# Antibody substitutions at the gp17 interface

The target was the tail completion protein gp17 from Enterobacterales.

Target sequence: MLNGQAGQLNNLQIDVYAESIDEARAIRNKARSAIAGLKPTELSETQGYEPDTRLYRATLECQIWQ

Starting antibody Fv, with heavy (HC) and light (LC) chains each numbered sequentially: VH: EVQLVESGGGVVQPGGSLRLSCAASGFTVSNYTMHWVRQAPGKGLEWVSVILIGAGLTYYADSVKGRFSISRDDSKNSLYLQMNSLRTEDTALYYCAKGDDDSRYRRIYIGYGMNVWGQGTTVTVSS VL: QSVLTQPPSASGTPGQRVTISCSGSSSNVLSLLRNWYQQLPGTAPKLLIYSNYNRPSGVPDRFSGSKSGTSASLAISGLQSEDEADYYCAALAGIFQSVFGGGTKLTVL

Here is the predicted structure of the unmutated complex.
């Protein structure tokens, strides 16, 4: 990176919480569609159960050029 | 330490324009979901707009879509709401609000809520 | 009409437990999770409960949230005079888009 204000590659993480894994994944799919115009790369999708909140989490990680 | 301060409200005629500002301190605006929420006199809260990542990811309530534009200026750590074609029903106290957990860089929690609010700036649209 | 339905008012006496409901439908909101905000007279709203049950730091444990299907409730136990405020539920209406309920004015008698 030669210019710190524009042309930076940044990590983005989007977390979706829901009471079922199917709902969490469905909302994550909508989030992925919503950010498609940023041309994200290195997409990674994970999910799990969060005992502290008693919710399922669906996560989308990617890189975007800003 | 984390603070939002709105400004730029005033009295305008229908059809007029106004630009609201929201100065942030204690965090970097571009790393968080930022919102505008308004409250007409004696009425409830109405979500207006959100900006997520860069200038290209913005969303608006149907009531303001096409007339209002949310933006931010990273060099001034500030959020803006450009309001055009103002109507009397736009009369309200306008709050800016921060979403997301402030302990994480560029992390967006879908549905987390708005955990820091400013004091609001008043917009009155009357002829 | 609000996508999230709350009673316009509620009341209780000091020391009592009061509940405020928030109803929505799956066709009108994207997520079943609800947030709650308190707005004291003349002040900005404050996040009170997020994701149905969770209290942000600094919110007393006498405030609690619950839900059943598309309906959620805010409960305030040990009611105090300073709890007299407007209470709003909120939900995700579309991706990145929020919606508020119409609000409930709580009076402490």
């Amino acid at each position: 990176m030669l210019n710190g204000q524009a042309g930076q590659l940044n990590n983005l993480q989007i977390d979706v919480y829901a009471e079922s894994i199917d709902e969490a994944r469905a909302i994550r799919n909508k989030a992925r569609s919503a950010i498609a115009g940023l041309k994200p790369t290195e997409l990674s999708e994970t999910q799990g159960y969060e005992p502290d909140t008693r919710l399922y989490r669906a996560t989308l990680e990617c890189q975007i050029w800003q | 330490e984390v603070q939002l301060v709105e400004s730029g409200g005033g009295v305008v005629q229908p059809g007029g324009s106004l630009r609201l500002s929201c100065a942030a301190s204690g965090f970097t605006v571009s790393n968080y979901t930022m919102h505008w929420v308004r409250q007409a006199p004696g009425k409830g809260l109405e979500w207006v707009s959100v900006i997520l990542i860069g200038a290209g990811l913005t969303y608006y309530a149907d009531s303001v879509k096409g007339r209002f534009s949310i933006s931010r200026d990273d060099s001034k750590n500030s959020l803006y709401l450009q309001m055009n074609s103002l109507r009397t029903e736009d009369t309200a106290l306008y709050y800016c609000a921060k979403g997301d957990d402030d302990s994480r860089y560029r992390r967006i929690y879908i549905g987390y809520g708005m955990n820091v609010w400013g004091q609001g700036t008043t917009v009155t649209v009357s002829s | 009409q609000s996508v999230l339905t709350q009673p316009p008012s509620a009341s209780g006496t000091p020391g009592q437990r009061v509940t405020i409901s928030c109803s929505g439908s799956s066709s009108n909101v994207l997520s079943l999770l609800r947030n709650w905000y308190q707005q004291l007279p003349g002040t900005a709203p404050k996040l009170l409960i997020y994701s149905n049950y969770n209290r942000p730091s600094g919110v007393p444990d006498r405030f609690s949230g619950s839900k059943s299907g598309t309906s959620a409730s805010l409960a305030i136990s040990g009611l105090q005079s300073e709890d007299e405020a407007d209470y709003y539920c909120a939900a995700l209406a579309g991706i990145f888009q929020s919606v508020f309920g119409g609000g409930t004015k709580l009076t402490v008698l």

Every judgment of binding rests on a predicted score, with structures and outcomes alike computed rather than measured.

## CDR-H3 and the target strand

The first mutant combined HC G54D, HC R106I and LC N54D, and scored below the starting design. In CDR-H3, Ile106 kept the backbone hydrogen bond to target Gln13 and lay against Asn10 and Leu12, but lost arginine's bond to Gln66. Neither aspartate found a steady partner, and LC position 54 let go of target Thr53. Unpaired charges may have been costly, though no substitution was tested alone.

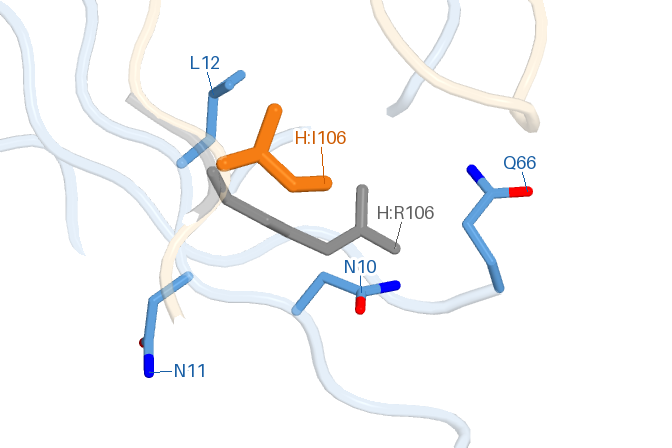
HC R106I near target Asn10, Leu12 and Gln66, with the old side chain gray, the new one orange and target residues blue. Each close-up shows one of several predicted models, with close polar atoms joined by dashes; the text counts only contacts that most of the models share.

HC Y59S, HC R107K and LC N54H together scored about level with the start and were not kept. Lysine rested on target Gln13 as arginine had, while the histidine in CDR-L2 added a hydrogen bond to the backbone of target Thr53. HC position 59 lost only a glancing contact with target Ala34.

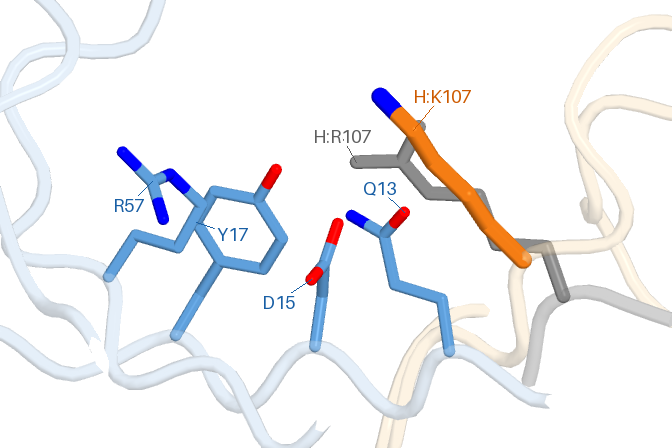
HC R107K beside target Gln13, Asp15, Tyr17 and Arg57.

With HC Y105G, HC Y109R and LC I95V, the mutant scored above the start and became the best design so far. HC position 109 shifted its packing from target Asp15 to Tyr17, and HC Gly105 just reached Gln13. In CDR-L3, the smaller Val95 still met target Lys30 and Ala31, while neighbouring LC Phe96 gained contact with Ile14 and Ile35. The loops may have settled more closely onto the target, but the credit cannot be divided.

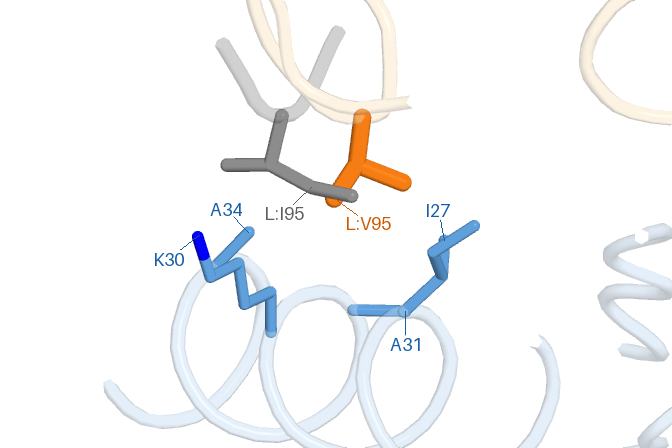
LC I95V beside target Ile27, Lys30, Ala31 and Ala34.

Adding HC A55V, HC I110V and LC N52S lifted the score above the best design so far, and all three were carried forward. In CDR-H2, Val55 exchanged alanine's contact with target Asn10 for packing against Ile64 and a backbone hydrogen bond to Gln66. HC Val110 lost target Ile14 but stayed paired with the Asp15 backbone. A better nonpolar fit at HC position 55 plausibly outweighed the loss of LC Asn52's hydrogen bond to target Glu19.

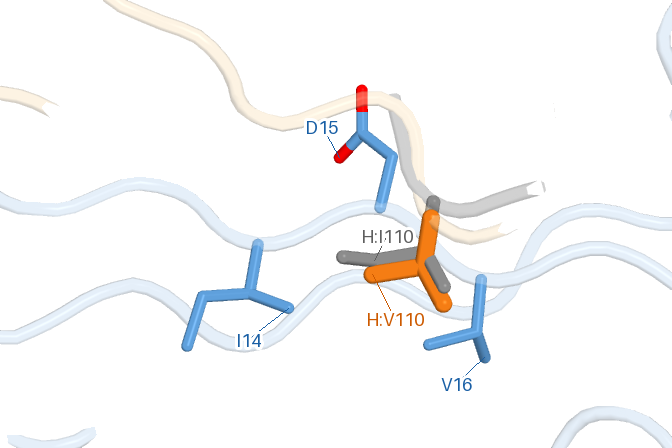
HC I110V along target Ile14, Asp15 and Val16.

## The light-chain loops and the target helix

The mutant carrying HC S30N, HC G99H, LC L32N and LC Q97T scored above the best design so far and replaced it. Of the new residues, only LC Asn32 held a steady contact, the same backbone hydrogen bond to target Glu23 that leucine had made. Elsewhere, HC Val110 extended its backbone pairing to target Tyr17 while losing its packing on Asp15, and LC Leu33 gained Ala18 and Glu19. The benefit therefore seemed indirect, perhaps arising from loop shape.

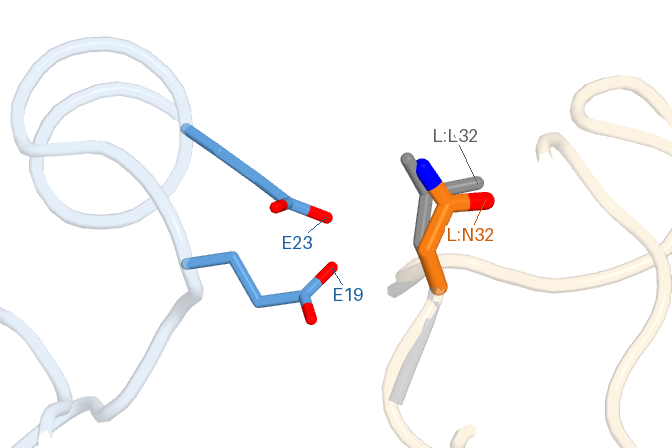
LC L32N near target Glu19 and Glu23.

HC V55M, LC V95W and LC F96E sent the score far below the best design so far. LC Phe96 had covered a hydrophobic patch formed by target Ile14, Ala34 and Ile35, whereas glutamate made no lasting contact. A carboxylate is costly to bury among such groups, making it a likely cause. However, the bulky LC Trp95 also spread from target Ala31 onto Ile14, Lys30 and Ala34, and HC Met55 lost valine's contacts with Ile64 and Gln66.

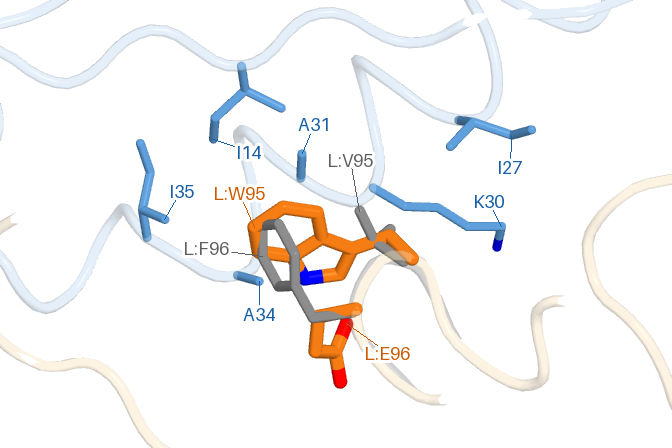
LC V95W and F96E among target Ile14, Lys30, Ala31, Ala34 and Ile35.

A mutant with HC R107I, LC L33F, LC Y50H and LC F96M scored below the best design so far. Isoleucine could not preserve HC Arg107's salt bridge to target Asp15, and LC Met96 reached only Ala34 of the hydrophobic patch. LC Phe33 traded target Ala18 and Glu19 for Leu55, while the framework histidine lost a faint contact with Thr53. Backbone hydrogen bonds to target Gln13, Tyr17 and Glu23 also disappeared, suggesting a general loosening.

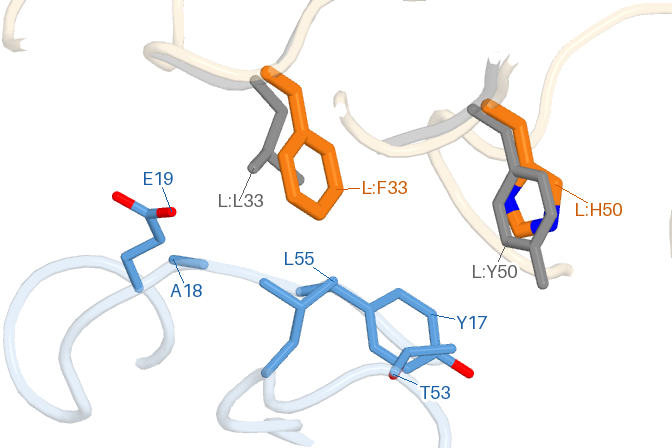
LC L33F and Y50H with target Tyr17, Ala18, Glu19, Thr53 and Leu55.

## CDR-H2, CDR-L2 and their surroundings

HC G56N, S103P and R104E left the score essentially unchanged, so the best design so far stood. HC Asn56 only grazed target Gln66, and the two CDR-H3 positions had no steady contact before or after. That probably explains why even a charge reversal was tolerated.

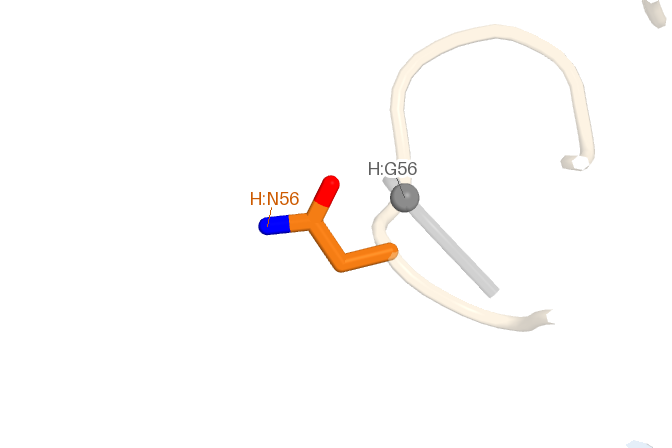
HC G56N, with no target residue near enough to be drawn.

Combining HC I53Q, HC S103P and LC P56A gave a score on a par with the best design so far, and none was retained. HC Ile53 had by then only brushed target Leu12, which HC Val55 picked up in this mutant. The backbone hydrogen bonds from HC Val110 to target Tyr17 and from LC Asn32 to Glu23 were lost without evident cost.

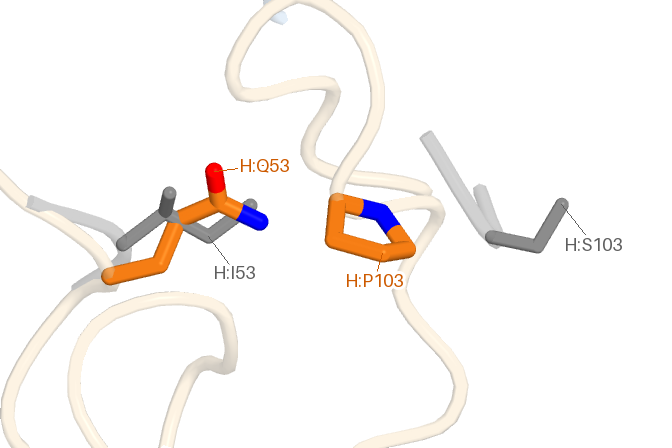
HC I53Q and S103P, with no target residue within drawing distance.

When HC I53Q and S103P came with LC Y53F instead, the mutant again roughly tied with the best design so far and was set aside. Removing the tyrosine hydroxyl removed a hydrogen bond to target Glu19, but the ring stayed against that residue. The bond may have been worth little because water competes for such polar groups.

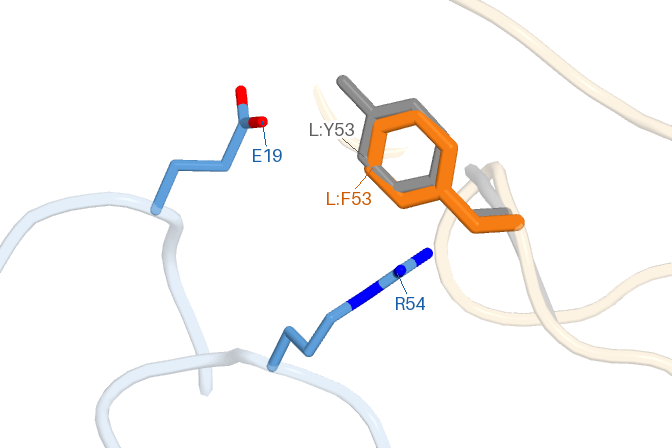
LC Y53F beside target Glu19 and Arg54.

The combination of HC L57A, HC Y59R, LC L30F and LC L33F scored below the best design so far. Alanine could not reach target Ile35 as HC Leu57 had, and HC Val55 lost Leu38, although HC Arg59 gained a hydrogen bond to the Ala34 backbone. Both phenylalanines kept the leucines' partners, with LC Phe33 adding target Leu55, yet the backbone bonds to Tyr17 and Glu23 were lost. Thinner packing on the helix or crowding in CDR-L1 could explain the drop.

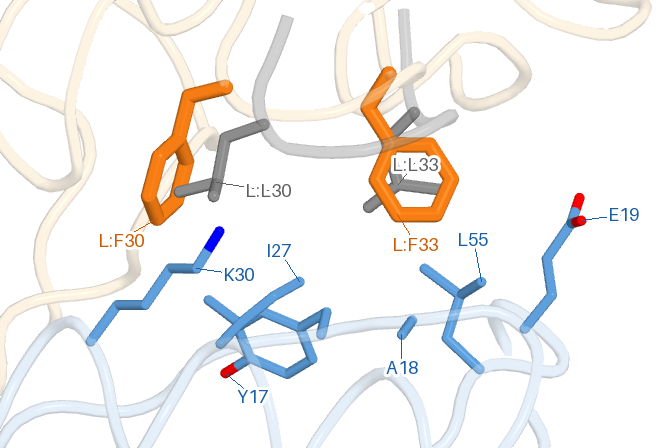
LC L33F and L30F near target Tyr17, Ala18, Glu19, Ile27, Lys30 and Leu55.

## Side chains along the strand

HC S103P, R106K and N115D scored much like the best design so far and were not adopted. Lys106 gave up arginine's hydrogen bond and packing with target Asn10 but kept the backbone pairing with Gln13. The other two positions remained without steady target contacts.

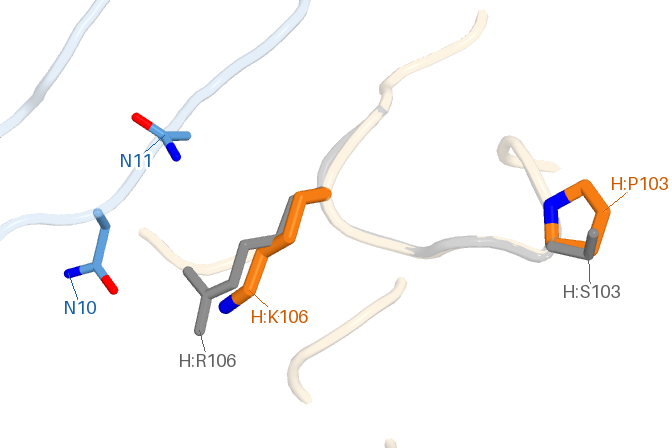
HC R106K and S103P, shown with target Asn10 and Asn11.

With HC R106F, HC Y112F and LC S31G, the score held about even, leaving the best design so far in place. HC Phe106 lost both target Asn10 and the backbone bond to Gln13, suggesting that this end of the pairing was forgiving. HC Phe112 lay against target Tyr17 without needing a hydroxyl, and LC Gly31, like serine, merely skimmed Glu23 and Ile27.

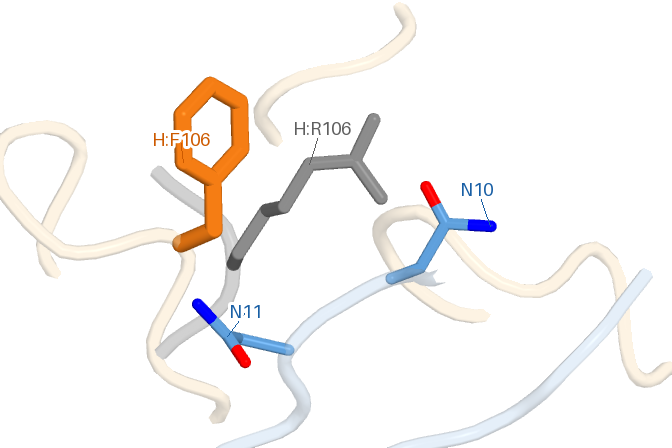
HC R106F near target Asn10 and Asn11.

The mutant bearing HC V55D, HC R109I, LC S31M and LC L33R fell below the best design so far. HC Asp55 kept the backbone bond to target Gln66 but left the nonpolar Leu38 and Ile64. LC Arg33 formed a salt bridge with target Glu23 and a hydrogen bond to the Tyr17 backbone, yet lost leucine's packing on Tyr17 and Glu19, and neighbouring hydrogen bonds to these residues vanished. HC Ile109 still met target Tyr17, while LC Met31 had no steady partner. The new polar contacts apparently did not repay the lost packing.

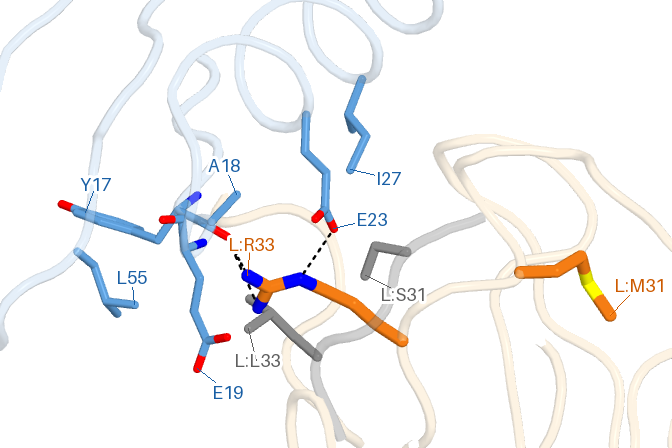
LC L33R and S31M with target Tyr17, Ala18, Glu19, Glu23 and Ile27.

HC R107T, HC Y112K and LC N54K scored about the same as the best design so far and were not kept. HC Thr107 lay against target Gln13 and Asp15 without the salt bridge, and HC Lys112 maintained contact with Tyr17, though HC Arg109 lost it. LC Lys54 added a hydrogen bond to the backbone of target Asp52, while the backbone bonds to Tyr17 and Glu23 disappeared. These losses were presumably minor or offset.

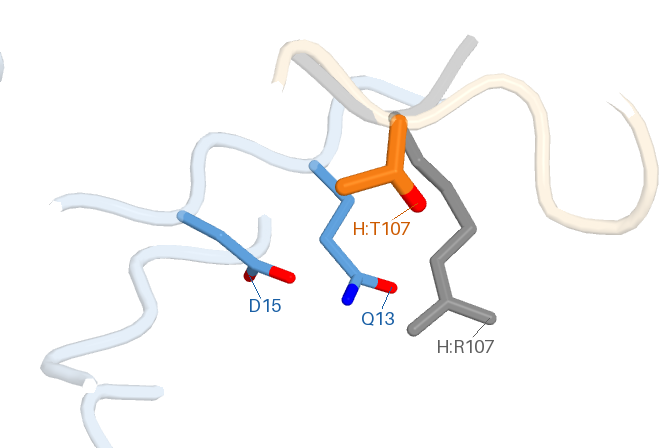
HC R107T beside target Gln13 and Asp15.

## The whole interface

The overall best was the fifth mutant, which scored far above the start and had a confidently predicted interface. It carried HC S30N, A55V, G99H, Y105G, Y109R and I110V, with LC L32N, N52S, I95V and Q97T.

Final sequence: VH: EVQLVESGGGVVQPGGSLRLSCAASGFTVNNYTMHWVRQAPGKGLEWVSVILIGVGLTYYADSVKGRFSISRDDSKNSLYLQMNSLRTEDTALYYCAKHDDDSRGRRIRVGYGMNVWGQGTTVTVSS VL: QSVLTQPPSASGTPGQRVTISCSGSSSNVLSNLRNWYQQLPGTAPKLLIYSSYNRPSGVPDRFSGSKSGTSASLAISGLQSEDEADYYCAALAGVFTSVFGGGTKLTVL

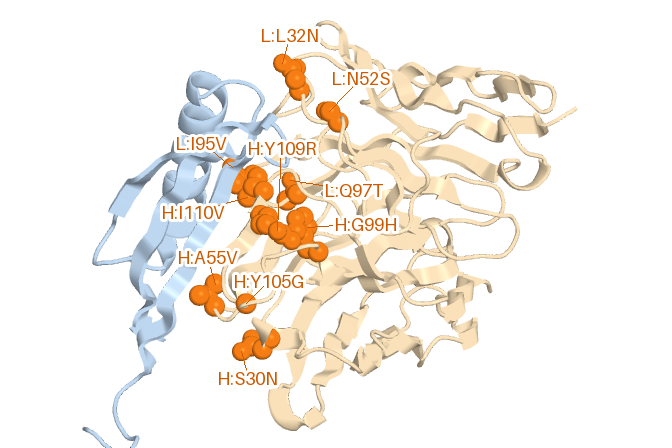
The final complex, with the target pale blue, the binder pale orange and side chains that differ from the start as orange spheres.

The predictions favored a CDR-H3 that paired its backbone with the target strand from Gln13 to Tyr17, with nonpolar HC Ile108 and Val110 covering Leu12, Ile14 and Val16. Beside it, they favored an aromatic LC Phe96 on target Ile14, Ala34 and Ile35, a compact LC Val95 on Ala31, and aliphatic HC Val55 and Leu57 around Ile35, Leu38 and Ile64. Leucine suited LC position 30, against target Ile27 and Lys30, and LC position 33, against Tyr17 to Glu19. LC Tyr53 and Lys67 gave target Glu19 a ring to rest on and a countercharge.

HC positions 53, 103, 107 and 112 accepted quite different side chains in mutants with unchanged scores, and added hydrogen bonds or salt bridges did not reliably improve predicted binding. Although substitutions always came in groups, the predictions argued against charge at HC position 55 or LC position 96, against shortening HC Leu57, and against replacing LC Phe96 or Leu33.